A lysine on a loop, a few residues beyond a helical asparagine, marked this site on a DUF5615 domain-containing protein from Alphaproteobacteria. The binder was an antibody Fv. All structures and binding effects here were computed and would need experiments to confirm them.

Target sequence: MTATRLRLSLVLDEGVPVSVGKAFQEAGHEVHWFNDVFTKGAPDPLVATVAQLNEWVLIALDGDMKQLAKSAGIGHRSFSKLSLIKLSCDETVAAARVRVCMSLIEHEWHNGVTNGADRCLFLEIGNSWIRSNR

Starting binder: VH: EVQLVQSGAEVKKPGESLKISCKGSGYFSPFDAFGWVRQMPGKGLEWMGIIFPLISDTRYSPSFQGQVTISADKSITTAYLQWSSLKASDTAMYYCARVPREFGGTFAYWGQGTLVTVSS VL: DIVMTQTPLSSPVTLGQPASISCRSSQSLVDSYGDTFLSWLQQRPGQPPRLLIYKASNRASGVPDRFSGSGAGTDFTLKISRVEAEDVGVYYCMQDYNGYFTFGGGTKVEIK

Modelled complex:
């Protein structure tokens, strides 16, 4: 008996190519577009807060977002539950990279959810590599 | 229906402090921002700054950076505009506006304005 | 800073005739999603501003269909197909492309 594949819900940070969102939609996942959720130029902490509260996987280009997701300062917001995919590849190949990595992304999401993990995804995708930053 | 109600008109002297308010009512997303806009007598509109109340993050126009303080209350329903030392050149109408995401982040809802008069 | 330039400064119009207001930005207001971050506001005498048009061409709720916005890149137009007495006031374009807001200088529409 085969379990139904779990659907991801993702939000794209500002500047992530539309083609990346389409790659996730083609795989059957739900995509929330930056311009549908946020004011232009919305600050990184707001984007991270909204993604975490809605349990959306955040797709980002910016290394500051990766650092924000890792930080846990005294009296500061905690993003320990924020699932993140950081794109460290060239923008022009980002959708292709996501398609190649889709099965791994889905696998990591499934494992995180079924194991009750606080953070289900924390991945970085480069031009020829992928890294888990858990 | 979204409404923005600003505090009443103020008559002040140079060097005095002032804090004016803008209270939102009706449904709006806690993620939406408040903006402040100045209109000097007989002049056009000038953006002063914007606050995202949920995270207390502010962004100021370069012309107003360091000149005013924008803040919001913990309930995120009220925004404030504050001067530590007013100047006669601060005489103007001050509008607040709500920046909802459903309009692409533009100034969709406006308060009635607060007239600030600074004279000796 | 993105500079917004409006023309004309004043537009006297006969009742029932069209009016056209131009706005130019110092750089493109179109983002990678194809959205255009240009809005039009109306300020009637003695009143606060009111949103008319957002994303260059979308009418805000309650705005009559005689108002229309158009434009691409850096050049934008607000048209009033048939000016009514209640349309008297100052019209502003505004951009929010980069998370900083800039108003045009305004165009006064008046009945001649």

Binder residues carry H: for the heavy chain or L: for the light, and target residues have no prefix. Numbering is sequential along each chain. The light chain faced the lysine and asparagine, K40 and N35, while the heavy chain covered a nonpolar patch around P43 and L46. Each mutant was made from the running best and compared with it.

## H:F52W

With H:F52W, predicted affinity rose, and the mutant became the running best. In CDR-H2, tryptophan lay against P43 and L46 as phenylalanine had, while H:V99 gained contact with T39. The broader ring probably covered this nonpolar surface more fully.

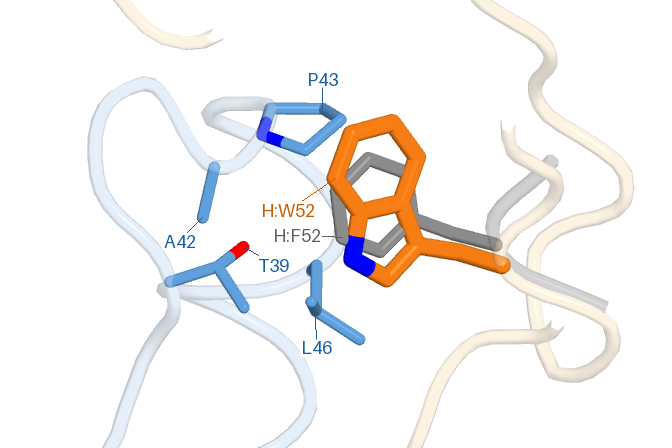
H:F52W is shown with the old side chain gray, the new one orange, and target T39, A42, P43 and L46 blue. Each close-up shows one of several predicted models, with close polar atoms joined by dashes; only those that persist from model to model count as bonds in the text.

## H:F31T

The H:F31T mutant performed better than the running best in prediction and was kept. In CDR-H1, phenylalanine had reached V50 and L53. Threonine retained V50 but not L53, and H:V99 lost its contact with T39. These losses did not explain the gain, though the ring was evidently dispensable.

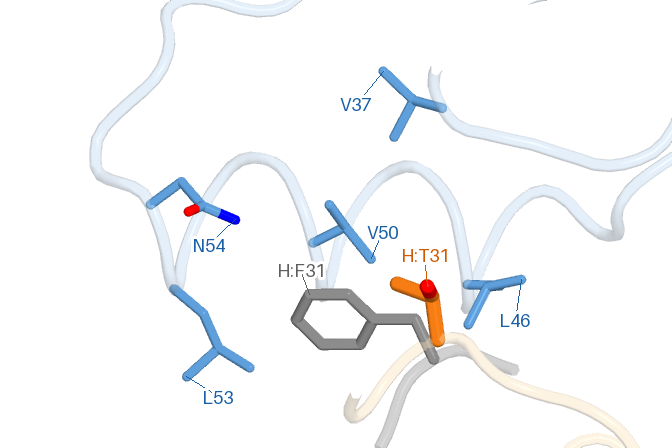
H:F31T is shown near target L46, V50 and L53.

## L:F37I

L:F37I was classed as neutral for predicted affinity and was not kept. Both side chains rested against K40 from CDR-L1, suggesting that the hydrocarbon stem of the lysine accepted an aliphatic partner as readily as an aromatic one.

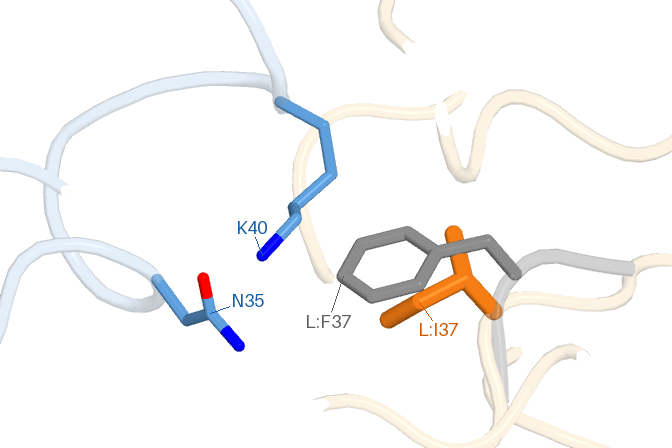
L:F37I is shown beside target N35 and K40.

## L:D35N

Predicted affinity was compromised by L:D35N, so the CDR-L1 aspartate stayed. It had hydrogen-bonded to target N35, which asparagine only grazed. The salt bridge from L:D31 to K40 also disappeared, and L:Y33 traded contact with N35 for a hydrogen bond to the V16 backbone. Since the two side chains are similar in shape, the carboxylate, a stronger hydrogen-bond acceptor, probably made the difference.

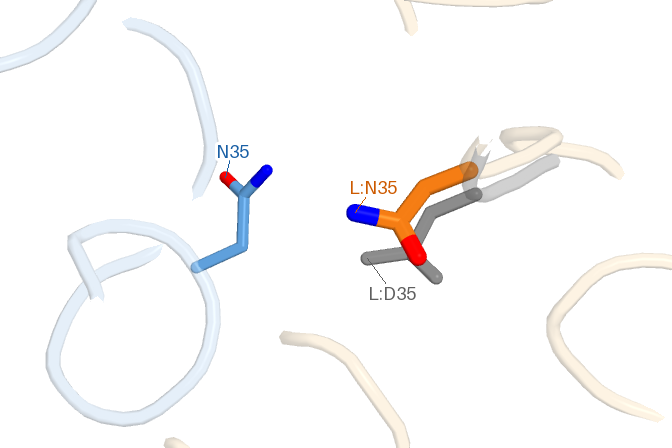
L:D35N is shown beside target N35.

## L:Y33D

With L:Y33D, the binder was predicted to hold the target far more loosely, and the change was dropped. The CDR-L1 tyrosine had leaned on V18 and N35. The mutant could not be placed reliably, leaving its contacts unknown, but a short, charged side chain would plausibly be a poor replacement for a ring beside valine.

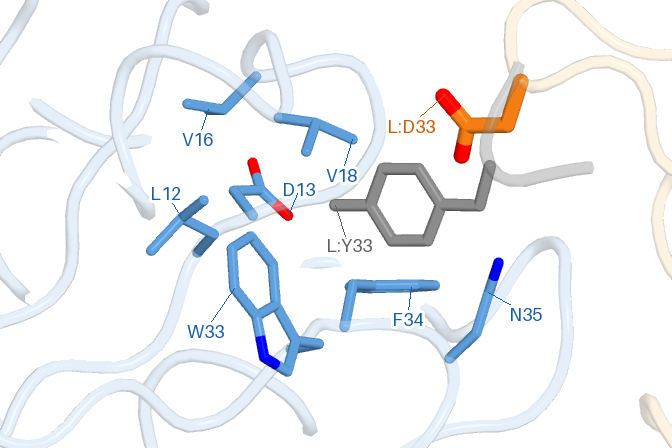
L:Y33D is shown with target V18, W33, F34 and N35.

## L:D31S

L:D31S was a large predicted regression from the running best and was discarded. This CDR-L1 aspartate had both hydrogen-bonded to N35 and formed a salt bridge with K40. Serine, shorter and uncharged, did neither, and L:D35 lost its bond to N35 too. The two aspartates appeared to work as a coupled network.

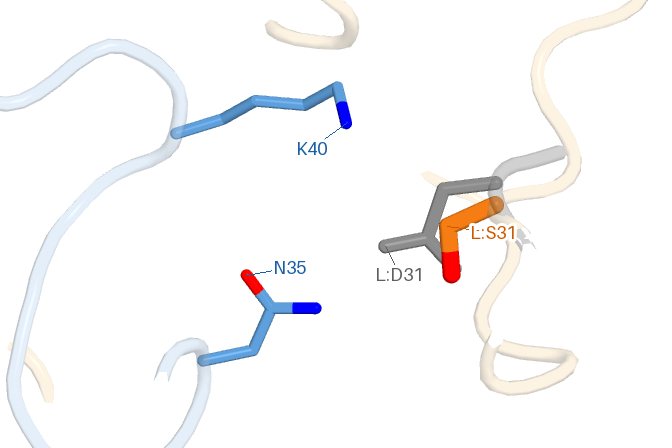
L:D31S is shown with target N35 and K40.

## L:F37Y

With L:F37Y, predicted affinity stayed about where it was, and phenylalanine was retained. Tyrosine preserved the contact with K40 and added a hydrogen bond to N35, but L:D31 lost its salt bridge. The gain and loss may have cancelled.

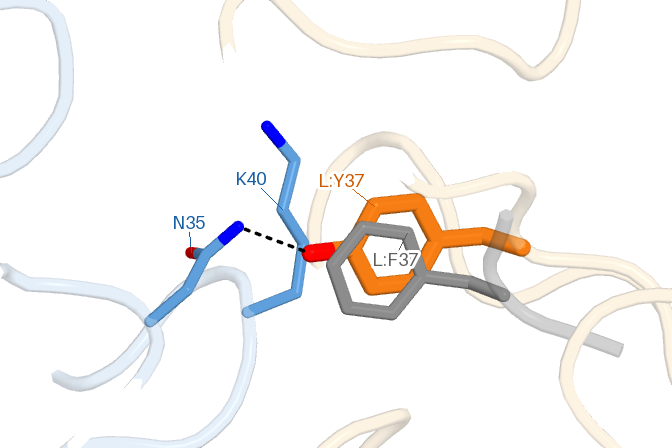
L:F37Y is shown next to target N35 and K40.

## L:D35S

The L:D35S mutant performed worse than the running best in prediction and was set aside. Serine scarcely reached target N35, and both the hydrogen bond there and the L:D31 salt bridge were lost. As with asparagine, polarity without charge seemed insufficient.

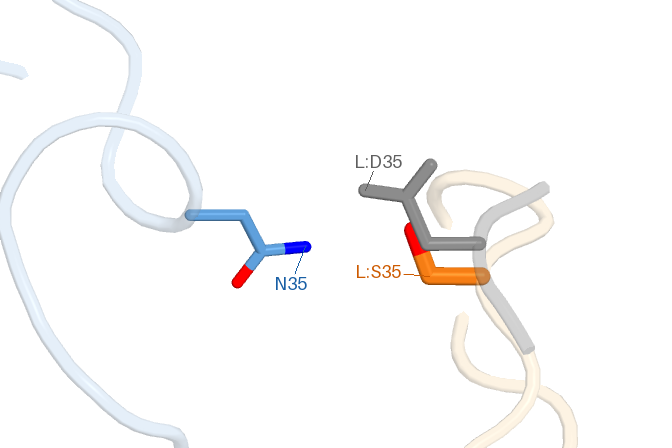
L:D35S is shown next to target N35.

## H:W52R

H:W52R was classed as greatly reducing predicted affinity, so tryptophan stayed. Its ring had covered P43 and L46, whereas the arginine mutant had no dependable bound arrangement. A flexible, charged side chain probably suited this patch much less than either aromatic residue.

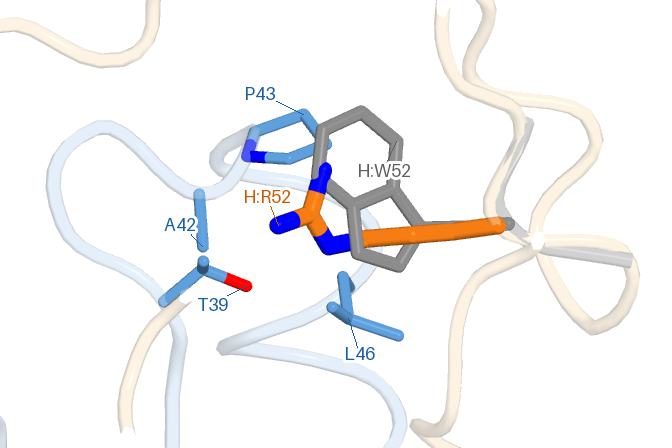
H:W52R is laid onto the earlier design's pose, with target T39, A42, P43 and L46.

## H:R59L

Computed affinity suffered with H:R59L, which was not carried forward. The CDR-H2 arginine had donated a hydrogen bond to the G41 backbone. Leucine, whose side chain has no donor, found no lasting contact. H:W52 gained contact with A42 and H:R101 bonded to the D36 backbone, but apparently these did not compensate.

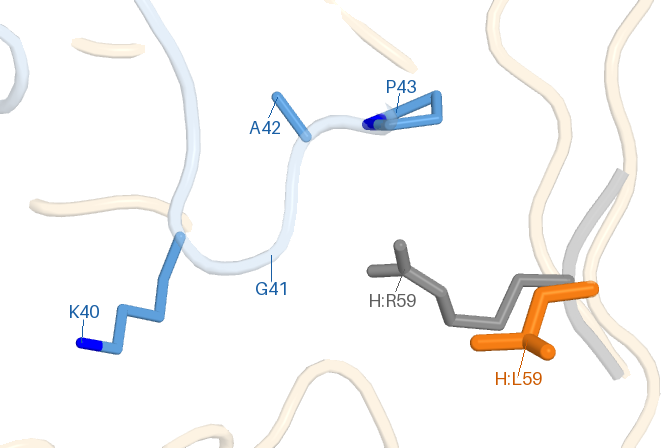
H:R59L is shown along target K40, G41, A42 and P43.

## H:I55V

With H:I55V, the binder was predicted to grip the target more tightly, and this became the running best. In CDR-H2, isoleucine had touched P43, P45 and L46. Valine gave up P43 but kept the others, and its backbone hydrogen-bonded to R77. Trimming the side chain may have let the main chain settle closer to that arginine.

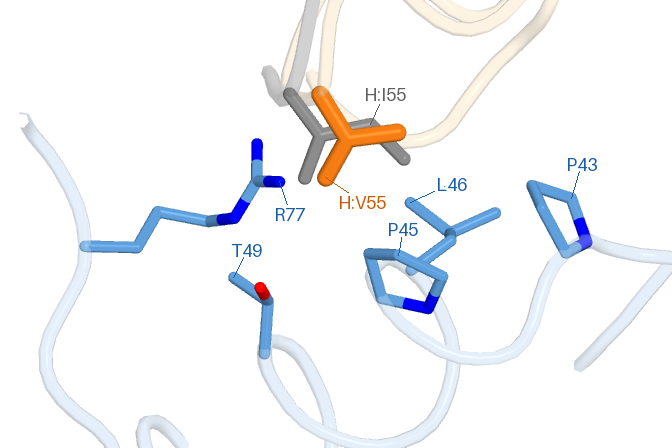
H:I55V is shown among target P43, P45, L46 and R77.

## L:F37T

L:F37T was a predicted step back from the running best and was dropped. Threonine only brushed K40, where phenylalanine had rested. L:Y97 also lost K40, and the hydrogen bonds from L:D35 to N35 and H:V55 to R77 vanished, although H:W52 bonded to T39 and L:D31 pressed against K40. Given that isoleucine and tyrosine were tolerated, threonine probably offered too little nonpolar bulk.

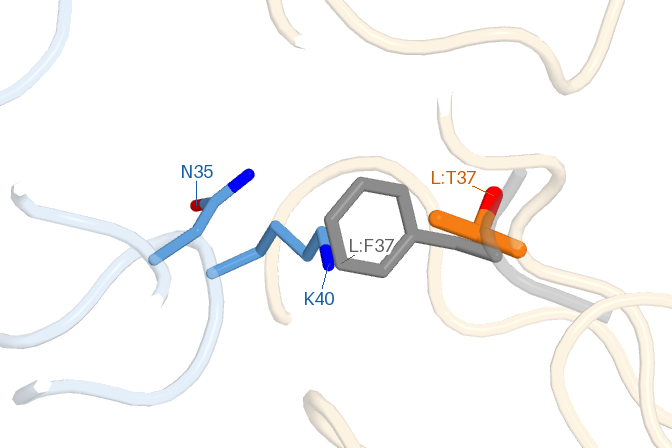
L:F37T is shown near target N35 and K40.

## L:F37Y alongside H:V55

With L:F37Y made again, now in the binder carrying H:V55, predicted affinity remained about level, and the running best stood. Tyrosine again met K40 and bonded to N35 while the L:D31 salt bridge disappeared. An added hydrogen bond thus had to be weighed against what its neighbours lost.

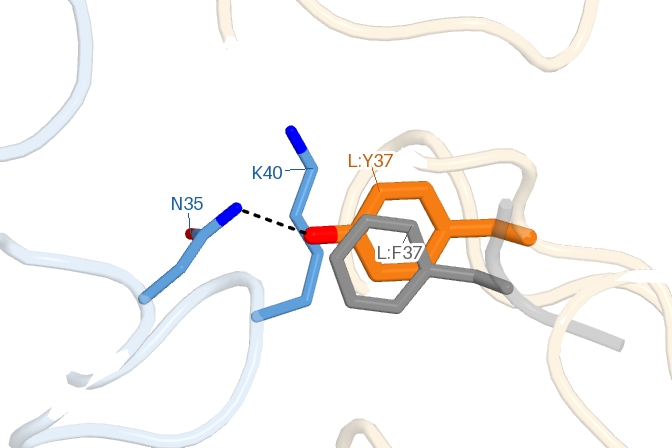
L:F37Y is shown with target N35 and K40.

## H:G105Y

The H:G105Y mutant outperformed the running best in prediction and replaced it. In CDR-H3, glycine had hardly reached T39. Tyrosine lay across V37, F38 and T39 and hydrogen-bonded to the V37 backbone. Filling this space apparently outweighed the contacts lost between H:T31 and L46 and between H:R101 and V37.

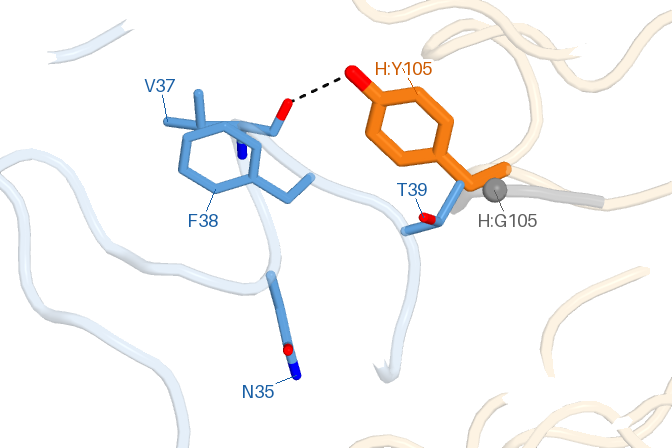
H:G105Y is shown with target V37, F38 and T39.

## H:R101F

H:R101F was classed as lowering predicted affinity and was not kept. The CDR-H3 arginine had hydrogen-bonded to the D36 backbone, while phenylalanine merely skimmed D36 and V37. The ring seemed to give up a polar link without finding a surface to cover.

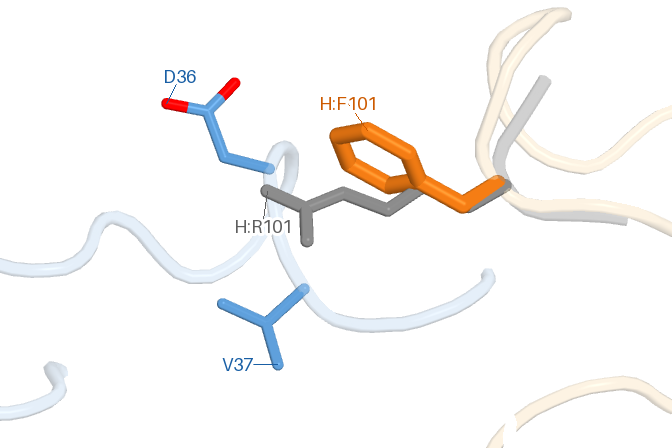
H:R101F is shown beside target D36 and V37.

## What the predictions favored

The best design overall carried H:F31T, H:F52W, H:I55V and H:G105Y, with the light chain unchanged. It was predicted to bind far better than the start, with a confidently modelled interface.

Final binder: VH: EVQLVQSGAEVKKPGESLKISCKGSGYFSPTDAFGWVRQMPGKGLEWMGIIWPLVSDTRYSPSFQGQVTISADKSITTAYLQWSSLKASDTAMYYCARVPREFGYTFAYWGQGTLVTVSS VL: DIVMTQTPLSSPVTLGQPASISCRSSQSLVDSYGDTFLSWLQQRPGQPPRLLIYKASNRASGVPDRFSGSGAGTDFTLKISRVEAEDVGVYYCMQDYNGYFTFGGGTKVEIK

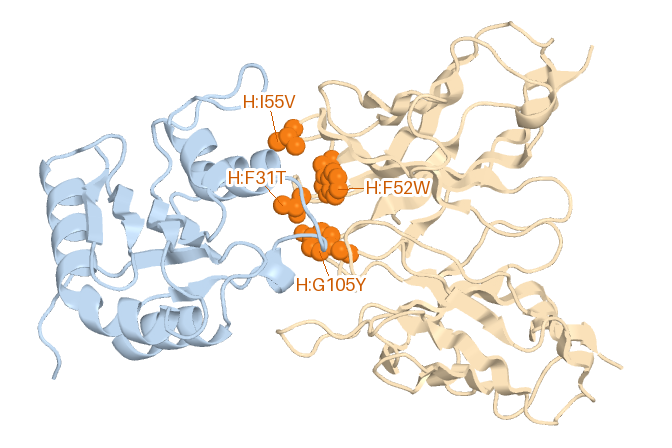
The final complex is shown with the target pale blue, the binder pale orange, and side chains that differ from the start as orange spheres.

Around N35 and K40, the predictions favored aspartates at L:31 and L:35, with a bulky, largely nonpolar residue at L:37 along the lysine and tyrosine at L:33 against V18. Over P43, P45 and L46, they favored tryptophan at H:52 and a compact valine at H:55. Tyrosine at H:105 covered V37 through T39, threonine was preferred to phenylalanine at H:31, and arginines at H:59 and H:101 supplied hydrogen bonds to the target backbone.

The predictions argued most strongly against replacing the rings at L:33 or H:52 with charged residues, or removing the carboxylate at L:31. They also disfavored a neutral residue at L:35, a small polar one at L:37, and hydrophobic replacements for either arginine.